# Designing a minibinder against YbeY

The target was endoribonuclease YbeY from a Gammaproteobacteria bacterium.

Target sequence: MNMIIESTTSVAVQFAEQVPDISGSDVTEWVESARGDRVGEVCVRFMGLDEARMLNRQFKEIDKPTNVLAFQSDVQGMLGDLAICVPLAVQEAQEQGKALSSHVAHLVIHGTLHLCGLDHQNEQEARRMESLESDLMQRLGFPNPYQDYG

Starting binder sequence: MKVEDIERFYDLLRKLMEQAFDDDEEVDEELLRQAEDIANKYPELKSVFQYAKLLIVLMKFDPKFKDDNLVRFFKLLVFFLKFIRRYIERVRRR

This is the structural model for those sequences.
């Protein structure tokens, strides 16, 4: 019975910045799809530019915003946190001609895979991660984020 | 891992949590540095410290989710206390 300390798999969603047409339940579904059976709490936080700059300064020693920060945790019961900069995500979606929901879903899935220990430091890891992301996105009804529309 | 360091680390995290939650207090950077110094001695404490630091920063920055992040900090402390309890029990059996 003490062996069930890994029973919590909750997903918390904090909208410090609102994201048009995206609910907490949408984000929860995306995290759960990407993490699969891995245990531990996940928090996804949507933030503005000032917060993104502040967190980068505190944790990366970079004095400017970035689109996603991942805080992987080895703490039992906590998988980790994602912090997503909404204004930058909106700008990226517009520049790439993507629906905002598709782009944010991809950022959440990508970040969650990082929290699960996947990486793309080399070509083989990158191909594996991109393939998994594509499969997850398509299963959720989104376009392939890496598709060449030629 | 020294029990004195574990006990000091826990005490530092509690004090930092209280400062972060109190709207009228600043987080004492010396206490934060002391907690970080202890965490750097032991791989087991590094992830606890990094996550605690994130929650402290968020509690000071964002009043909207301050209560939610306080609850998450309490969960972190509970998990850490369970770790401490198991560690001390193992040391005493030897």
């Amino acid at each position: 019975m003490n062996m069930i300390i890994e029973s919590t798999t909750s997903v918390a969603v904090q909208f410090a910045e609102q994201v048009p047409d995206i609910s907490g339940s949408d984000v929860t579904e995306w995290v759960e799809s990407a993490r699969g059976d891995r245990v531990g709490e996940v928090c996804v936080r949507f933030m503005g530019l000032d917060e993104a700059r502040m967190l980068n300064r505190q944790f990366k020693e970079i004095d400017k915003p970035t689109n996603v920060l991942a805080f992987q945790s080895d703490v039992q019961g906590m998988l980790g946190d994602l912090a997503i900069c909404v204004p930058l995500a909106v700008q990226e979606a517009q520049e790439q001609g993507k629906a905002l929901s598709s782009h944010v879903a991809h950022l959440v899935i990508h970040g969650t895979l990082h929290l699960c220990g996947l990486d793309h430091q080399n070509e083989q890891e990158a191909r594996r991660m991109e393939s998994l992301e594509s499969d997850l996105m398509q299963r959720l009804g989104f376009p392939n984020p890496y598709q060449d529309y030629g | 891992m020294k029990v004195e360091d574990i006990e000091r680390f826990y005490d530092l995290l509690r004090k930092l949590m209280e400062q972060a939650f109190d709207d009228d207090e600043e987080v004492d950077e010396e206490l934060l540095r002391q907690a970080e110094d202890i965490a750097n001695k032991y791989p087991e404490l590094k992830s606890v410290f990094q996550y605690a630091k994130l929650l402290i920063v968020l509690m000071k920055f964002d009043p909207k989710f301050k209560d939610d992040n306080l609850v998450r900090f309490f969960k972190l402390l509970v998990f850490f206390l369970k770790f401490i309890r198991r560690y001390i029990e193992r040391v005493r059996r030897r």

All structures and binding effects described here were inferred by computation, not observed in experiments.

## Helix 3 and the loop beyond it

The first variant made the edit L54W in binder helix 3, where leucine lay against the target's F59, F71 and D81. Predicted affinity stayed about the same, and the edit was not kept. Tryptophan retained those neighbors, reached target R45, L55 and A83, and hydrogen-bonded to D81. The contacts did not explain why this wider reach brought no gain.

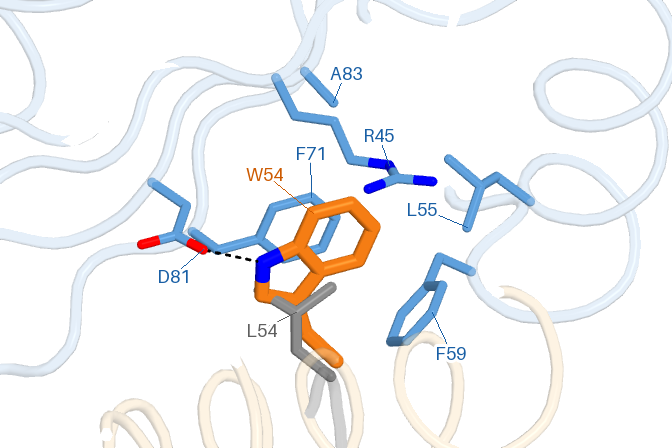
L54W, with the old side chain in gray, the new one in orange, and target R45, L55, F59, F71, D81 and A83 in blue. Here and below, any dashes link polar atoms that lie close in one sampled model; the discussion ignores those that don't recur across predictions.

Next came L58V in helix 3 and D62E in the following loop. Both original residues rested on target R45, and the aspartate formed a salt bridge with it. The pair was predicted to weaken binding and was dropped. Valine still touched R45, but glutamate only grazed it. The longer acid may have been badly placed for the salt bridge, though the smaller valine could also have contributed.

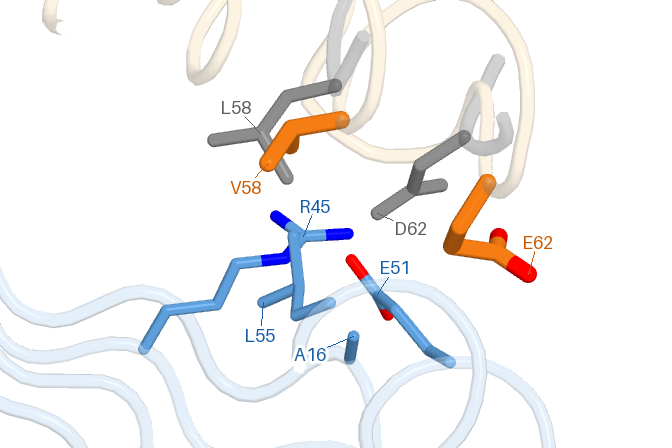
L58V and D62E beside target A16, R45, E51 and L55.

K64I replaced a loop lysine that hydrogen-bonded to the backbone of target F15, while D68A replaced a helix 4 aspartate that brushed target Q14. Together they were predicted to be harmless, but were not adopted. Alanine remained at the fringe and isoleucine found no lasting partner, suggesting that the backbone hydrogen bond was dispensable.

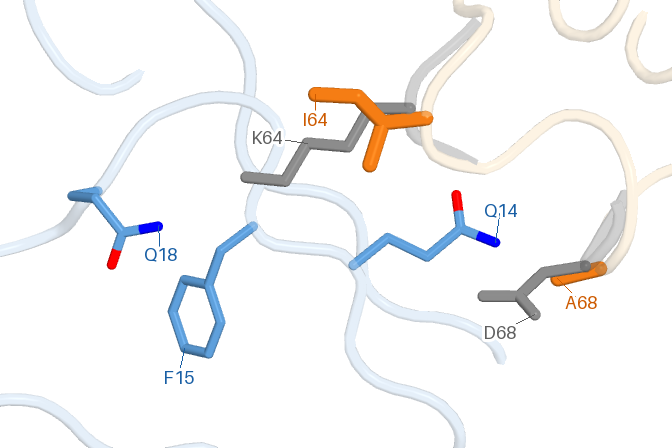
K64I and D68A near target Q14, F15 and Q18.

In helix 3, K53I changed a lysine that leaned on target F59 and hydrogen-bonded to the backbone of Q58. Predicted affinity fell, so lysine stayed. Isoleucine touched the same target residues without the hydrogen bond. A flexible side chain with a charged tip may have suited this spot better than a branched hydrocarbon.

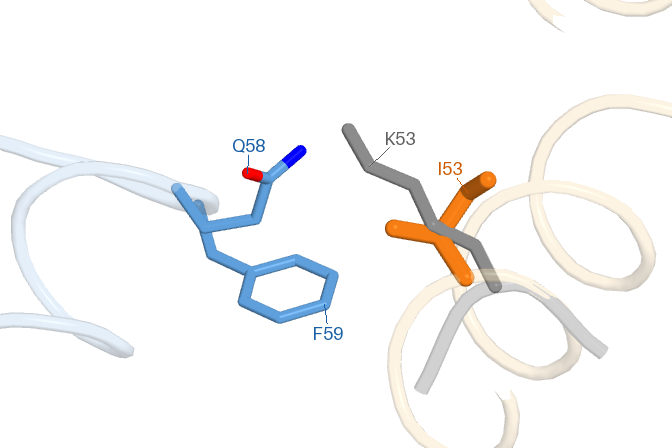
K53I alongside target Q58 and F59.

L54Y returned to the binder leucine that sat against target F59, F71 and D81. This edit was predicted to strengthen binding, and the variant became the best design so far. Tyrosine kept those contacts and added target L55, while binder Y51 settled against target F71. An aromatic ring plausibly filled this largely hydrophobic patch better than leucine. Since the larger tryptophan had brought no gain, shape probably mattered more than bulk.

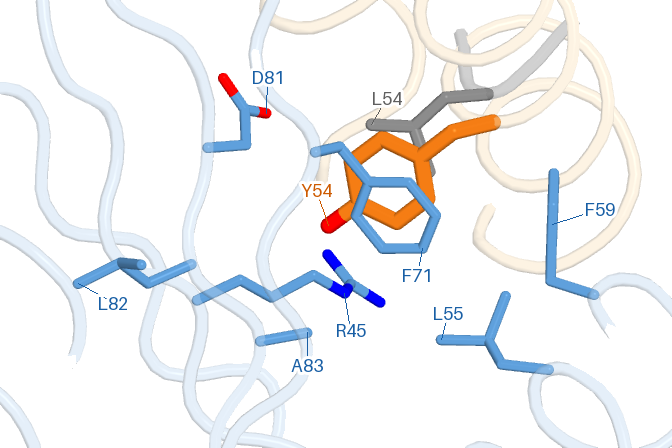
L54Y among target residues including L55, F59, F71 and D81.

## Around target D81, R45 and Q14

With Y54 carried forward, R72L altered a helix 4 arginine that touched target C43 and formed a salt bridge with D81. Predicted affinity fell sharply, and the edit was rejected. The binder could no longer be placed reliably on the target, so there were no new contacts to interpret. Losing the positive charge opposite D81 was a likely cause.

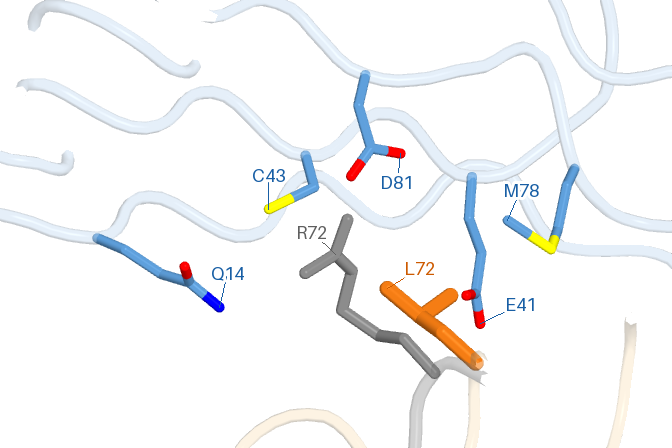
R72L with target Q14, E41, C43, M78 and D81.

L58H put histidine in place of the helix 3 leucine resting on target R45. It was predicted to be very harmful and was discarded. Yet histidine hydrogen-bonded to target R45 and E51 and also touched L55, so the contacts alone did not account for the result. Perhaps the new bonds failed to repay the cost of taking a polar ring out of water.

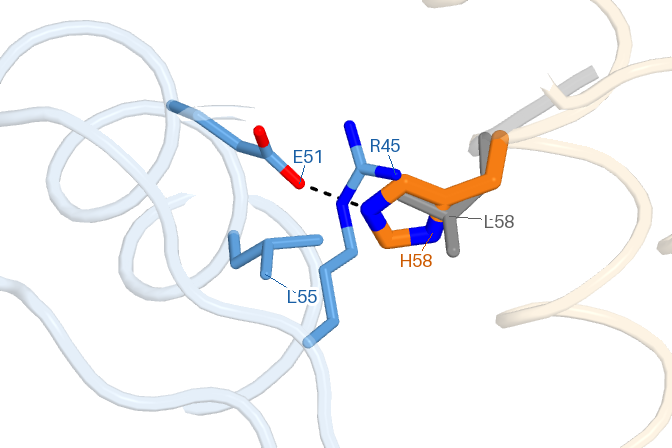
L58H next to target R45, E51 and L55.

F65P and F79M were tried together. In the binder's loop, F65 covered target Q14, F15 and A16; in helix 4, F79 spanned target T8 and V75 through M78. The variant was predicted to weaken binding greatly, and both phenylalanines stayed. Proline merely skimmed target Q14 and R45, methionine held only V75, and nearby loop contacts loosened. Lost aromatic surface or proline's constraint on the backbone could have been responsible.

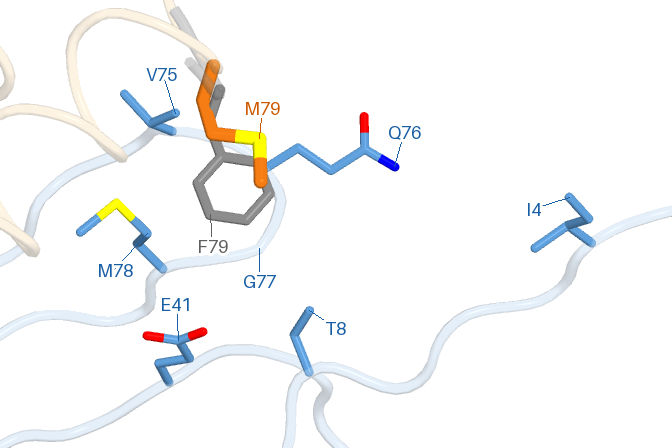
F79M with target residues including T8, V75, Q76, G77 and M78.

## Beside the target's D74–M78 loop

Another variant combined K75S and F80Y in helix 4. The lysine formed a salt bridge with target E41, and the phenylalanine lightly touched target V75. Predicted affinity was essentially unchanged, and neither edit was retained. Serine met target M78 instead of E41, while tyrosine still only brushed V75. This salt bridge seemed expendable, at least in this combination.

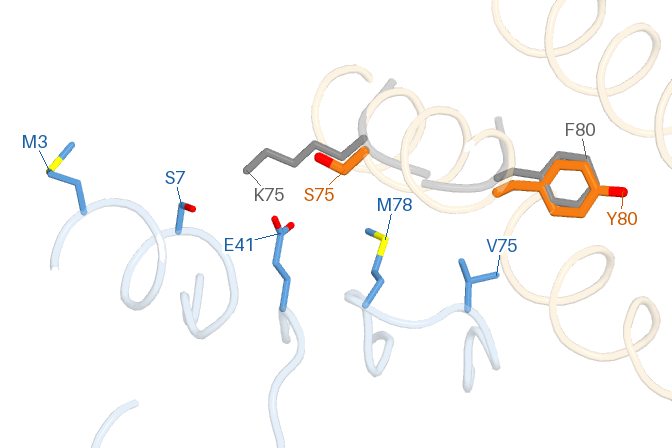
K75S and F80Y near target E41, V75 and M78.

S47V changed a helix 3 serine hydrogen-bonded to target D74, and R86M changed a helix 4 arginine hydrogen-bonded to target Q76. The combination was predicted to be harmless without displacing the best design so far. Valine lay against target Q72 and D74, and methionine made no consistent contact. Either those hydrogen bonds were worth little or the new packing offset their loss.

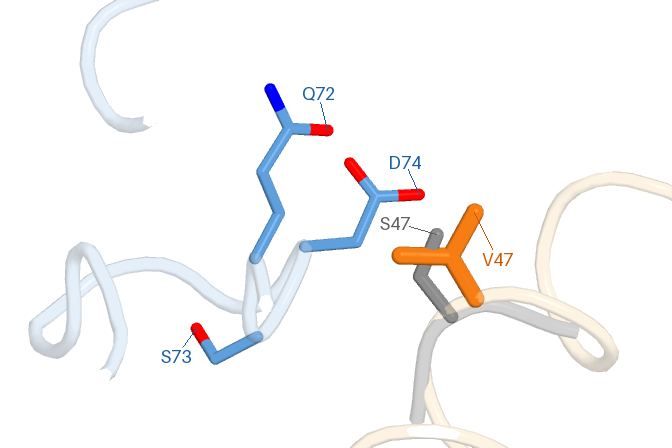
S47V beside target Q72, S73 and D74.

## Charged side chains across the interface

D62L removed the loop aspartate that paired with target R45. A large fall in predicted affinity followed, and aspartate was retained. Leucine contacted target E51 and M54 instead, while binder F61 lost touch with E51. Along with the earlier variant containing D62E, this suggested that a well-positioned salt bridge to R45 anchored the binder's loop.

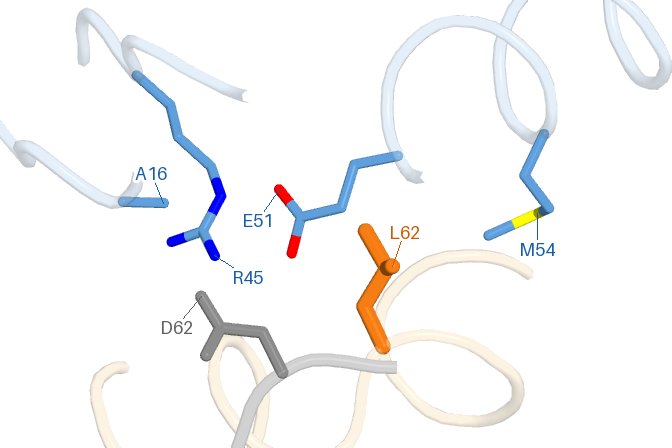
D62L with target A16, R45, E51 and M54.

K53E and N69E introduced acids into helices 3 and 4. In the best design so far, K53 rested on target F59 and N69 hydrogen-bonded to target Q14. The edits were predicted to be strongly harmful together and were set aside. E53 kept its contact and added a hydrogen bond to target Q58; E69 kept its bond and added a salt bridge to target R45. However, binder D62 lost its packing against R45 and sat close to the target's negatively charged E51. Competition and repulsion among acids may have outweighed the new bonds.

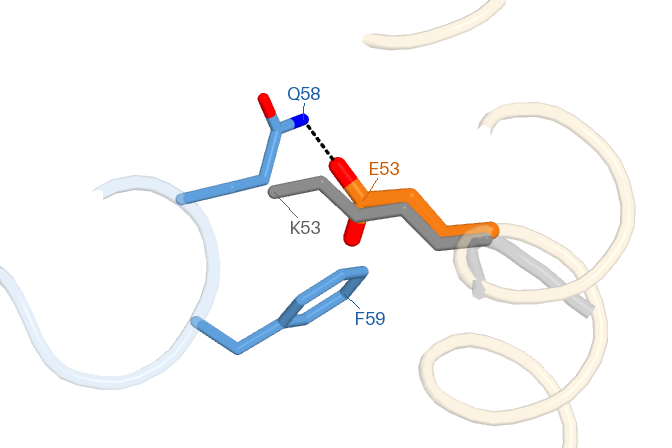
K53E next to target Q58 and F59.

R72K revisited the helix 4 arginine that touched target C43 and paired with D81. Predicted affinity held roughly steady, and arginine remained in the design. Lysine preserved both the C43 contact and the salt bridge. Set against R72L, this implied that positive charge mattered more here than arginine's particular shape.

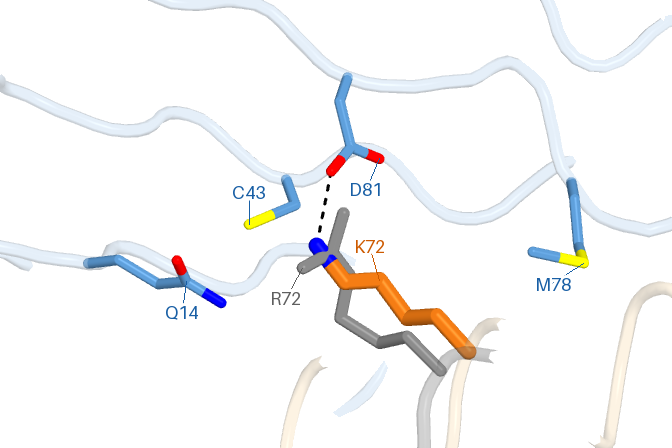
R72K among target Q14, C43, M78 and D81.

## Along target F71 to D81

S47A and L55K both changed helix 3. The serine hydrogen-bonded to target D74, while the binder's L55 only just reached target D81. Predicted affinity rose, making this the best design so far, with both edits carried forward. Alanine still touched D74, lysine formed a salt bridge with D81, and binder R72 gained a hydrogen bond to the backbone of target G80. Extra positive charge beside D81 was a plausible explanation, but neither edit was tested alone.

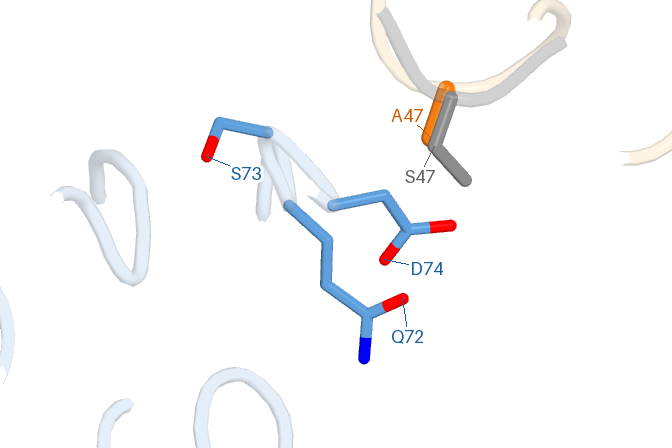
S47A alongside target Q72, S73 and D74.

F80R replaced the helix 4 phenylalanine that now sat against target V75. The edit was predicted to weaken binding severely and was not kept. Arginine still touched V75, but the binder shifted, separating its A47 from target D74 and its F65 from target F15. A charge was probably unwelcome beside the hydrophobic valine, where neutral tyrosine had been tolerated.

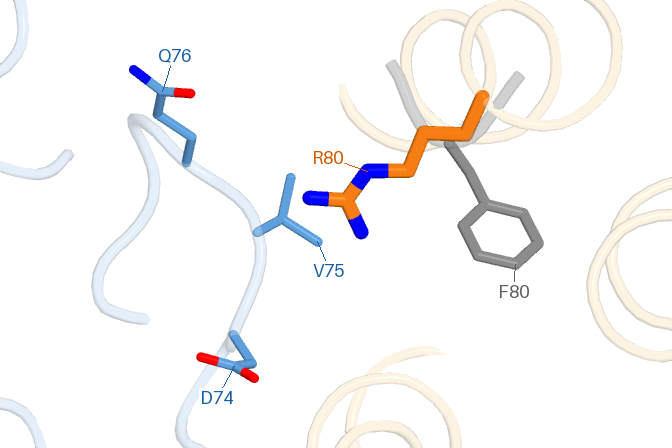
F80R near target D74, V75 and Q76, with the previous binder superimposed on the new pose.

Q50N and Y51H edited neighbors in helix 3. Q50 grazed target F59 and F71, whereas Y51 nestled among target F71, S73, M78, G80 and D81, hydrogen-bonding to the last. Predicted affinity hardly moved, and the pair was not adopted. Asparagine touched target I62, while histidine kept most of tyrosine's packing and hydrogen-bonded to S73 and D81. One polar ring apparently stood in for another.

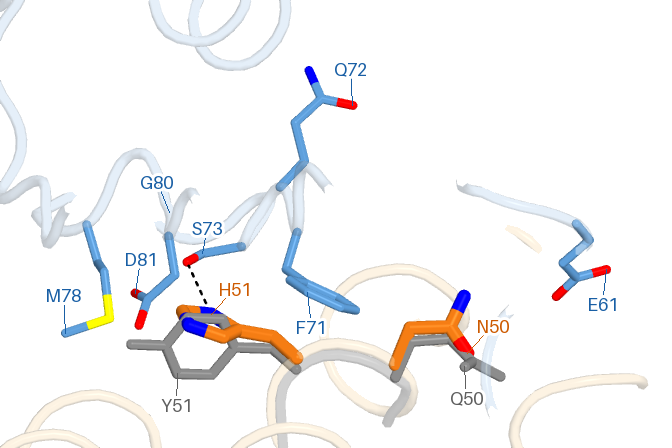
Q50N and Y51H with target residues including F71, S73, M78, G80 and D81.

Y51H, at that same site by target D81, was then paired with L76Q, which changed a helix 4 leucine lying on target V75 and M78. This combination was predicted to be harmful and was dropped. Histidine again bonded to S73 and D81, but glutamine retained only V75, neither new residue packed against M78, and the binder moved on the target. A polar amide may have been a poor match for that hydrophobic surface.

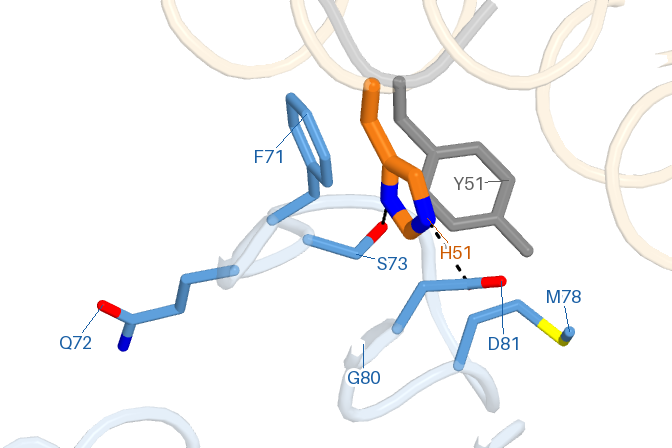
Y51H, from the variant with L76Q, near target F71, S73, M78 and D81.

Y51H was also tried alone, replacing the tyrosine that lay between target F71 and M78 and bonded to D81. It was predicted to be harmless, though not helpful, so tyrosine stayed. Histidine hydrogen-bonded to S73 and D81 and this time kept the M78 contact. That pointed to L76Q as the source of the preceding loss, at least in the presence of H51.

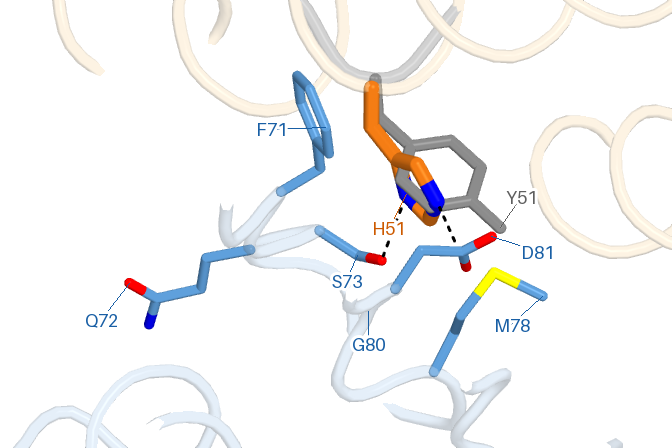
Y51H alone among target F71, S73, M78, G80 and D81.

## What YbeY wants from a binder

The best design overall carried S47A, L54Y and L55K, and its predicted affinity was far higher than that of the starting binder.

Final binder sequence: MKVEDIERFYDLLRKLMEQAFDDDEEVDEELLRQAEDIANKYPELKAVFQYAKYKIVLMKFDPKFKDDNLVRFFKLLVFFLKFIRRYIERVRRR

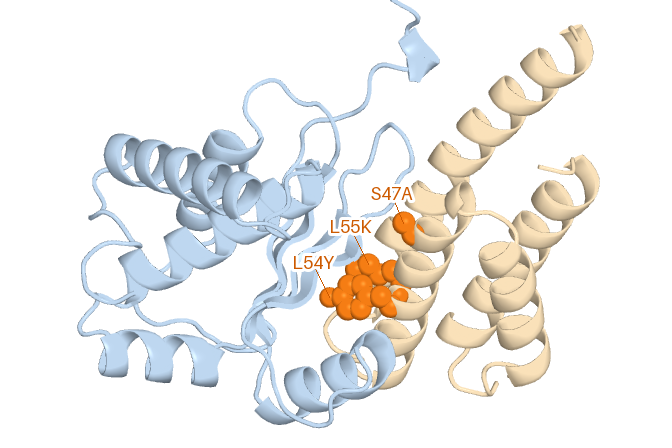
The whole final complex, with the target in pale blue, the binder in pale orange and the side chains from S47A, L54Y and L55K as orange spheres.

The predictions favored fitted aromatic packing from helix 3: tyrosine at binder position 54 against target L55, F59 and F71, and a hydrogen-bonding ring, tyrosine or histidine, at 51. They also favored specific charge pairs, with arginine or lysine at 72 facing target D81 and aspartate at 62 facing target R45. Lysine at 55, also facing D81, was favored in combination with alanine at 47.

Around these binder positions, the predictions preferred lysine at 53, leucine at 58 and probably 76, and an uncharged aromatic at 80. The phenylalanines at 65 and 79 looked worth keeping, although they were only changed together. Positions 64, 68, 75 and 86 appeared more forgiving.

The predictions argued against removing the charges at 62 or 72, adding acids at 53 and 69 together, or putting strongly polar side chains at 58, 76 or 80. New hydrogen bonds and salt bridges did not by themselves signal higher predicted affinity; their value seemed to depend on whether the surrounding packing and charge pairs survived.